# Strand pairing and side-chain packing on protocadherin gamma-A1

The surface covered by the binder runs along the N-terminal strands of a cadherin domain from human protocadherin gamma-A1, where exposed backbone lies beside hydrophobic side chains. The binder is a 76-residue miniprotein. All structures and changes in binding described here come from computation, not experiment.

Target sequence: QLEELEFKMNEITTPGTRVSLPFGQDLDVGMNSLQSYQLSSNPHFSLDVQQGADGPQHPEMVLQSPLDREEEAVHHLILTASDGGEPVRSGTLRIYIQVVDANDNPPAF

Starting binder: QRRRLPSWAALYDPDLGVTLVPGEFRRADGTRLRLYIPIAPAGARRRRASYFFAFADDNGDVEFVDYREAYRRARQ

Predicted complex (target, then binder):
């Protein structure tokens, strides 16, 4: 269903900030199977998959190092969700993050 | 006391402790959805579920779950 996501992040966003990502169901992957998630390798974001007690996992990106618009103004990432079926079904989401400065954005949080 | 919620502006939700940032999603068929993406600052409580949402616009795109409540409060 969903193929691409685009949004903006202020370059003063602090490390430790978390961004909620869609579940595998929203990536057209069955919810009755174990989902695994993978985020493409990059130096700024890590993937943290929150495990509900007996509910579905939900992925979050965590900012690991500060954003720098002069270094990289648009980050291109790929989130992959896979079930544990035979055959395995998977879905991908391309993520585009525009890094913007404070003057072009809503107030920082 | 008059309040406007521009469709492109971020919205802070004090009940969830997150900022809702507008995002654009594209489906495989090329249609676009506008959603608010929850962004939680470092140290925020994470017990509350955070979900992606679609907004209904004048073109009939669907608006969903949870941040309809935040959206509804912002529009009052």
């Amino acid at each position: 269903q969903l193929e691409e996501l685009e949004f903006k992040m202020n370059e003063i966003t602090t490390p430790g900030t978390r961004v909620s990502l869609p579940f595998g169901q929203d990536l057209d992957v069955g919810m009755n199977s174990l989902q695994s998630y993978q985020l493409s390798s990059n130096p700024h974001f890590s993937l943290d998959v929150q495990q509900g007690a007996d509910g579905p996992q939900h992925p979050e990106m965590v900012l690991q190092s500060p954003l720098d618009r002069e270094e990289e103004a648009v980050h291109h990432l790929i989130l992959t969700a896979s079930d544990g079926g035979e055959p395995v079904r998977s879905g991908t989401l391309r993520i585009y993050i525009q890094v913007v400065d404070a003057n072009d954005n809503p107030p920082a949080f | 006391q008059r309040r406007r919620l521009p469709s492109w502006a971020a919205l802070y939700d004090p009940d969830l402790g997150v900022t809702l940032v507008p995002g654009e999603f594209r489906r495989a068929d090329g249609t676009r959805l506008r959603l608010y993406i929850p962004i939680a600052p470092a140290g925020a409580r994470r017990r509350r579920a955070s979900y992606f949402f679609a907004f209904a616009d004048d073109n009939g795109d669907v608006e969903f779950v949870d941040y309809r409540e935040a959206y509804r409060r912002a529009r009052q």

Initially, binder E24 and R26 pair with the target backbone between E3 and E6, while binder P38 and A40 pair with target S20 and R18. Binder F25, I37 and I39 cover target L2, L5, F7 and V19. Every mutation is made in the binder, starting from the running best.

## The two paired strands

The first mutant combines G23E, at a glycine that grazes target E6 and F7, with R27T, at an arginine resting on target Q1. The substitutions sharply reduce predicted affinity, and no reliable pose emerges. Glutamate may crowd the strand pairing or repel target E6, although its effect is not isolated.

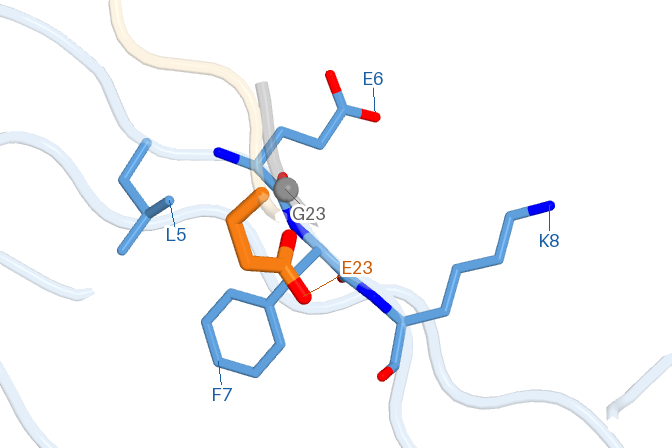
G23E on the earlier pose near target E6 and F7, with the old side chain gray, the new one orange and target residues blue. In every panel, a dashed line is a polar contact in that particular model; the discussion ignores those that don't recur across predictions.

W8G and A10D alter loop residues without steady contacts, and E24V replaces a glutamate that pairs with target E6 through its backbone. Engineered into the running best, they tighten predicted binding, and all three are carried forward. In a shifted pose, V24 keeps the pairing and D10 gains a backbone hydrogen bond to target A108. That bond and the removal of a like charge beside E6 may both contribute.

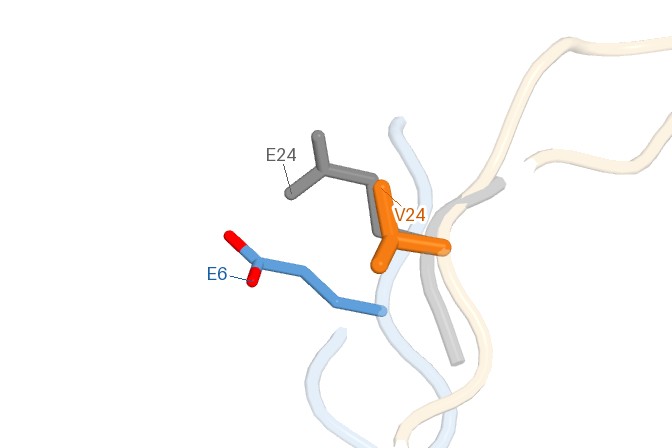
E24V beside target E6.

Consider next V21W, I37D and R48L. Binder V21 brushes target F7 and K8, I37 lies against target L5 and F7, and R48 has no stable contact. The combination greatly hurts predicted binding, leaving the placement uncertain. A likely cost is burying aspartate against hydrophobic residues, though tryptophan may also be too bulky.

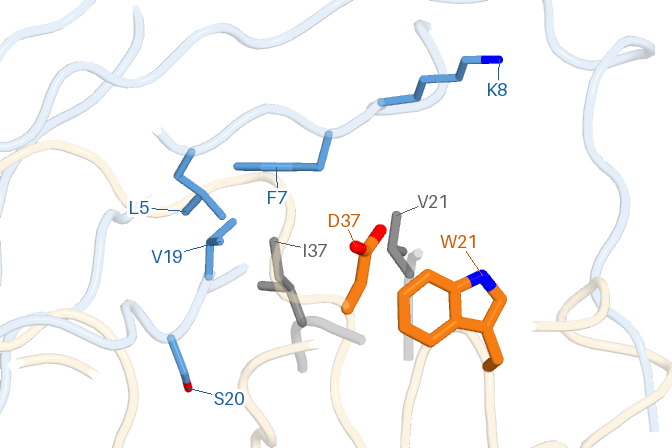
I37D and V21W on the earlier pose, near target L5, F7 and K8.

V24I, I37V, P38V and F53A affect the partners of target E6, of L5 and F7, of S20, and of S20 through P22, respectively. Binding is expected to stay level, so the running best stands. Both backbone pairings survive and V37 still reaches F7, while A53 loses contact. Binder V21 now meets F7 too, perhaps compensating for the smaller side chains.

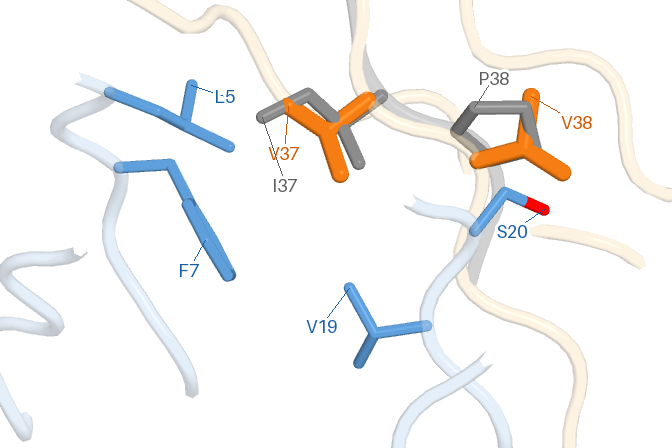
I37V and P38V with target L5, F7, V19 and S20.

L11I and Y12L change residues near target A108 and F109. They accompany G23Y, beside target E6 and F7, and R26E, at an arginine salt-bridged to target E4. The binder is predicted to bind far worse and cannot be placed with confidence. Charge reversal probably turns attraction to E4 into repulsion, and tyrosine may not fit where glycine sat.

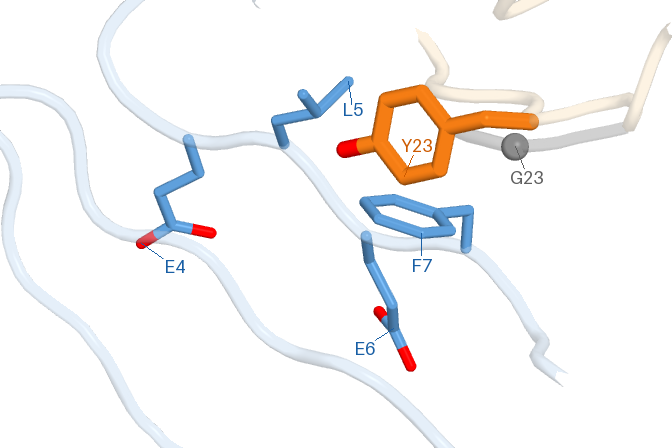
G23Y with target E4, L5, E6 and F7.

## The patch around target V19

Y12H, I39P and R68Y replace residues that contact target F109, F7 and V19, and P56, respectively. These substitutions greatly reduce predicted affinity. The binder adopts a different pose, in which none of the three holds a contact. Proline lacks an amide hydrogen and restricts the backbone, so it plausibly distorts the strand between the paired residues 38 and 40.

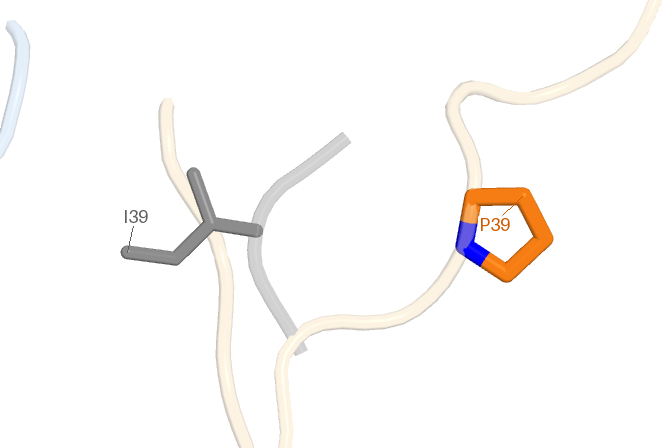
I39P, with the old binder laid onto the new pose.

V24Y and I39L alter the partners of target E6 and of F7 and V19. With them come A42R, next to target G16, and R46E, which removes a salt bridge to target E60 and a like charge near R18. Together they preserve predicted binding and are not retained. As the pose shifts, Y24 adds a hydrogen bond to E6 and L39 reaches target M9 and V19. However, R42 only skims the surface, E46 disengages and binder P38 loses its backbone bond to target S20, so gains may offset losses.

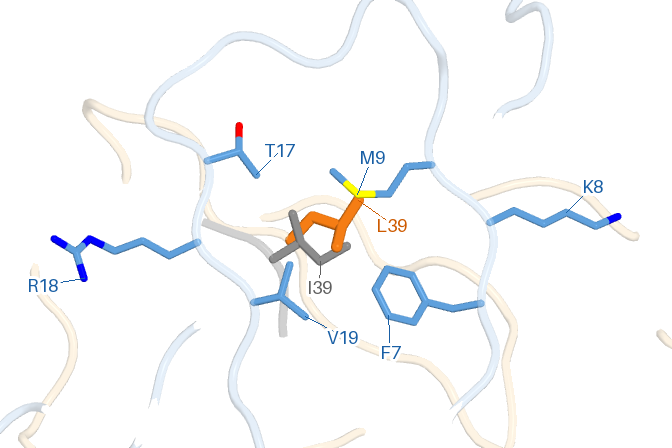
I39L among target F7, M9, T17 and V19.

Now consider A9H, I39L, P41Q and Y71V. Binder A9 has no steady contact, I39 covers target F7 and V19, P41 grazes target T17, and Y71 lies along target F23 to Q25. The set helps predicted binding and becomes the running best. The pose shifts, H9 hydrogen-bonds to the backbone of target P106, and L39 spans target M9, T17 and V19. Q41 remains peripheral and V71 makes no stable contact. The new packing may explain the gain, but I39L also appeared in a neutral mutant and cannot take sole credit.

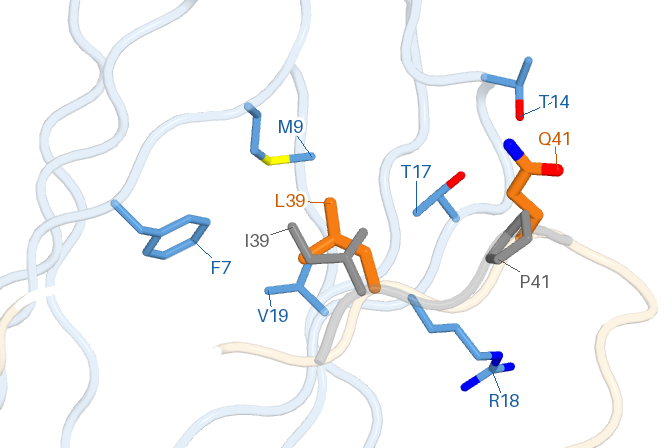
I39L and P41Q with target M9, T14, T17 and V19.

## The hydrophobic center and its flanking loops

F25H replaces a ring set against target E3, L5, L27 and L93, and I37V shortens a side chain touching target L5, F7 and P22. L11M, near target A108, and F52V, without a steady contact, complete the mutant. Binding is expected to fall steeply, and the pose is unresolved. Since I37V was tolerated earlier, suspicion falls more on polar histidine among the leucines.

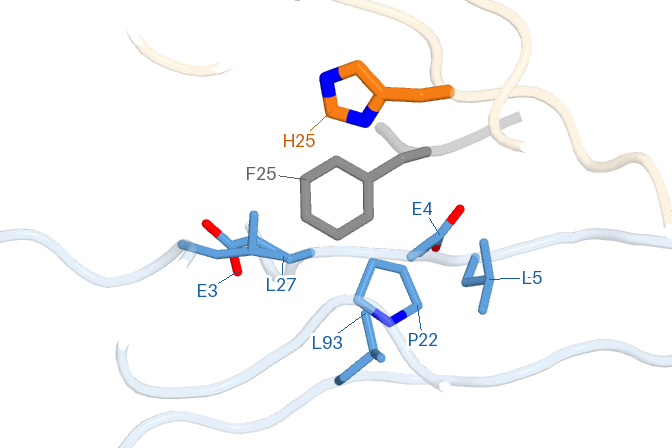
F25H on the earlier pose, near target E3, L5, L27 and L93.

G30H changes a glycine with no stable contact, L39D the leucine over target M9, T17 and V19, and F53L a ring touching target L27. The mutant is predicted to bind much more weakly, with no dependable pose. Aspartate would shed water without finding a compensating charge in this patch, which probably contributes.

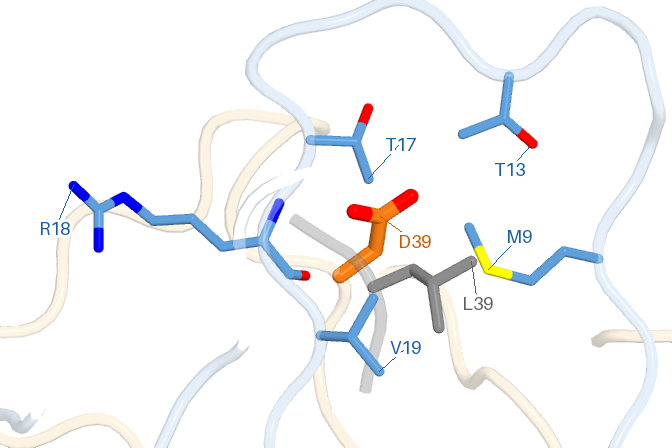
L39D on the earlier pose, near target M9, T17 and V19.

R3L and D10I alter residues hydrogen-bonded to the backbone of target F109 and A108. They come with G30D, at the noncontacting glycine, and L39A, over target M9, T17 and V19. The substitutions markedly reduce predicted affinity, and no convincing complex forms. Alanine may leave the patch underfilled, while leucine cannot reproduce the side-chain hydrogen bonding of arginine.

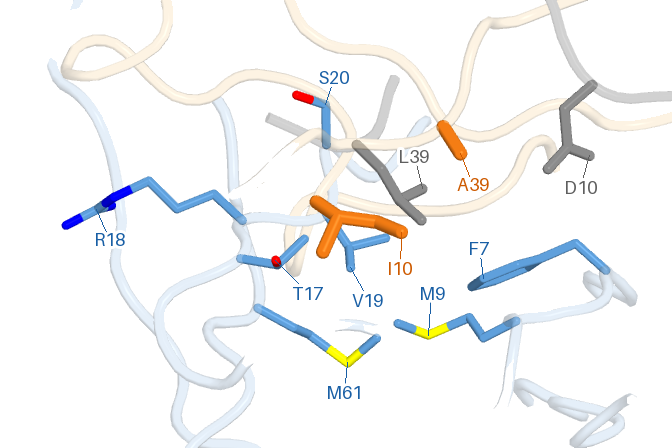
L39A and D10I on the earlier pose, with target M9, T17 and V19.

L11Q, L35F, A42I and F52V involve residues that respectively brush target A108, cover L5 and P22, meet G16 and lack steady contact. Introduced together, they loosen predicted binding. I42 still touches G16, but F35 disengages, and the shifted pose separates binder F25, F53 and Y67 from target L27. The larger ring at position 35 may disturb the shared packing.

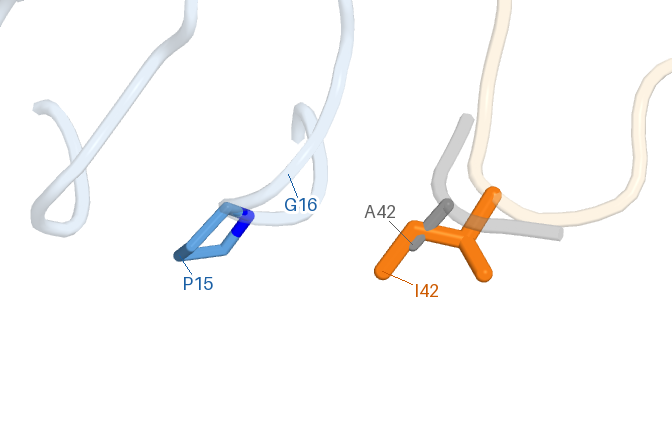
A42I beside target P15 and G16.

Take next Y12S, P38F and R68Y. Binder Y12 pairs with target A108 and rests on F109, P38 pairs with target S20, and R68 now has no stable contact. The trio severely hurts predicted binding, and the binder's position becomes uncertain. Where valine was tolerated at position 38, phenylalanine may be too large, though the other mutations could be responsible.

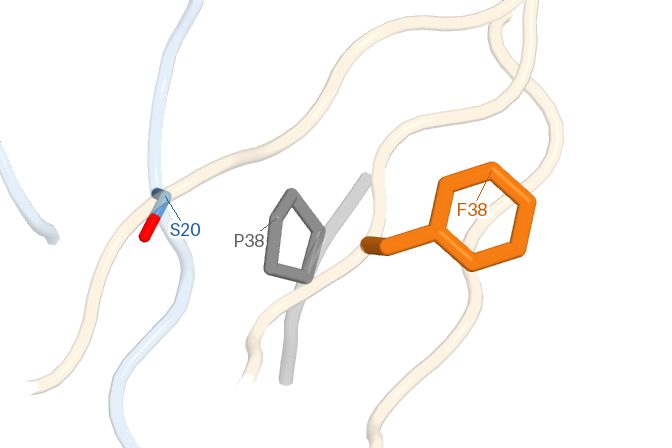
P38F on the earlier pose, beside target S20.

Y12K changes the same partner of target A108 and F109, while Q41E changes a residue grazing target T14 and T17. Binding is expected to remain level, and neither is kept. K12 loses the tyrosine's contacts and E41 stays peripheral, suggesting that the ring on F109 is dispensable here.

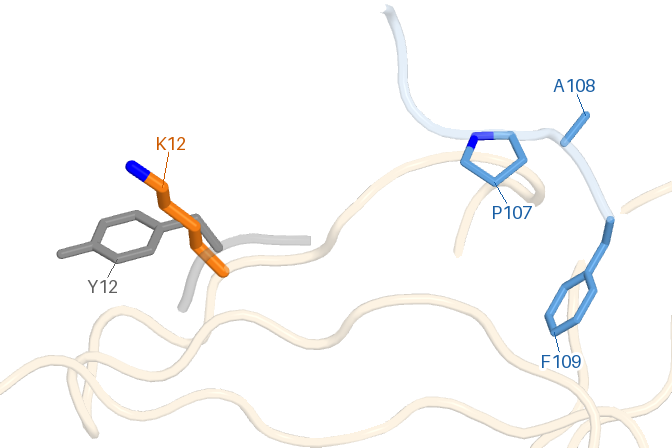
Y12K near target P107, A108 and F109.

D10T, P38N, A42L and Y67L replace the partners of target A108, S20, G16 and L27, respectively. The binder is predicted to bind worse. N38 keeps the backbone bond to S20 but not the packing, T10 loses the bond to A108, and L42 and L67 make only glancing contact. Several small losses probably accumulate.

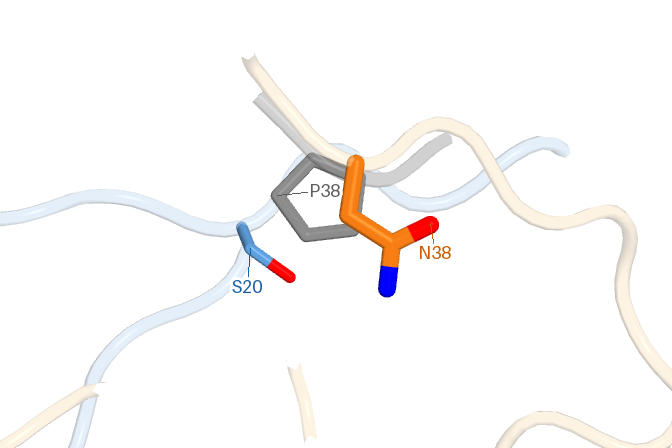
P38N beside target S20.

## The surface around target P22

D29L and R68Y both change residues without steady target contacts. The substitutions strongly reduce predicted affinity, with no trustworthy pose. The contacts do not explain this, although every mutant containing R68Y has fared very poorly.

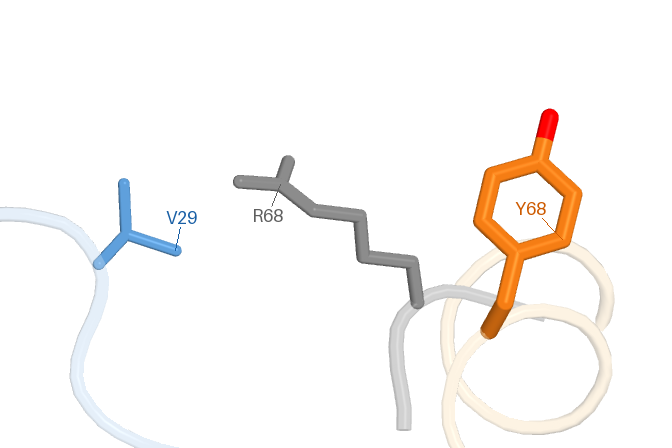
R68Y on the earlier pose, near target V29.

I37A truncates the side chain over target L5, F7 and P22, while F53K and Y67R replace two rings touching target L27. In the running best, they greatly loosen predicted binding, and no clear placement remains. Lost packing and two new charges near a leucine are plausible causes.

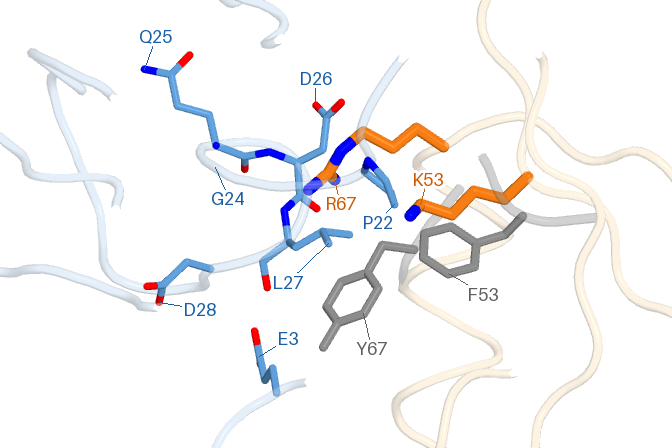
Y67R and F53K on the earlier pose, near target P22 and L27.

Consider G23A, at the glycine skimming target E6 and F7, with F25Y, at the ring against target E3, L5, L27 and L93. The pair helps predicted binding and is carried forward. Y25 hydrogen-bonds to E3, keeps L5 and L93, and reaches target P22, while A23 makes only light contact. The pose shifts, returning binder F53 to target S20 and L21 and bonding binder Y67 to the backbone of target F23. Tyrosine probably suits this site by combining a hydrophobic ring with a polar tip, though alanine may contribute.

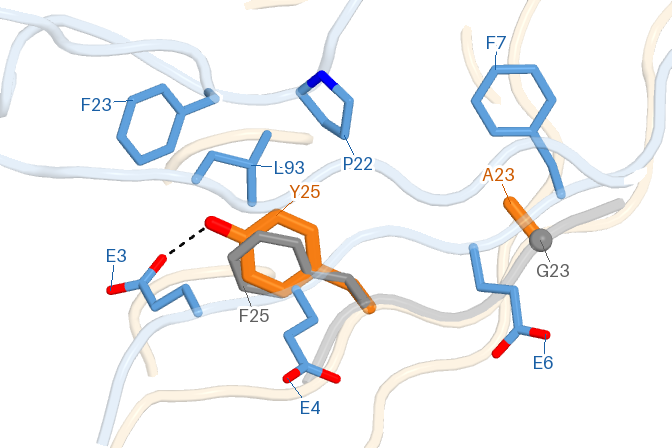
F25Y and G23A with target E3, E6, F7, P22 and L93.

## The complete interface

This last mutant is the best overall, with a confidently modelled interface and far stronger predicted binding than the start. It carries W8G, A9H, A10D, G23A, E24V, F25Y, I39L, P41Q and Y71V.

Final binder: QRRRLPSGHDLYDPDLGVTLVPAVYRRADGTRLRLYIPLAQAGARRRRASYFFAFADDNGDVEFVDYREAVRRARQ

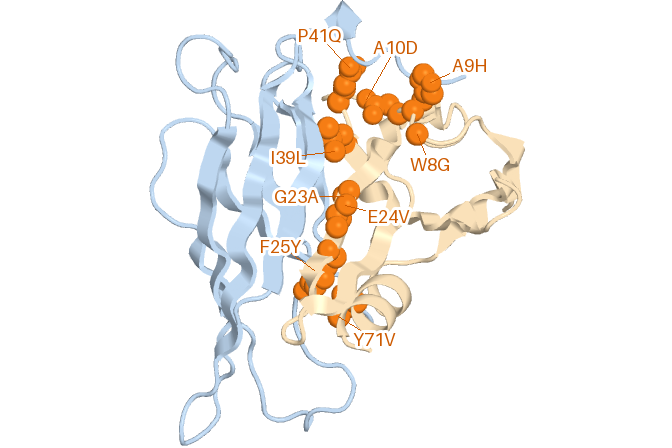
The final complex, with the target pale blue, the binder pale orange and side chains that differ from the start as orange spheres.

Because mutations came in groups, preferences at single positions remain inferences. The predictions favor two paired strands, with binder positions 24 and 26 bonded to target E6 and E4, and positions 38 and 40 to target S20 and R18. They favor a small residue at 23, an uncharged one at 24, tyrosine or phenylalanine at 25, and arginine at 26 opposite target E4. Isoleucine or valine suits position 37 over target F7, a compact nonpolar residue suits 38, and leucine or isoleucine suits 39 over target V19. Around this center, binder D10 pairs with target A108, and the rings of binder F53 and Y67 cover target S20 to F23.

The predictions argue against bulk at 23 or 38, histidine at 25, an acid at 26, aspartate or alanine at 37 or 39, proline at 39 and, for unclear reasons, tyrosine at 68.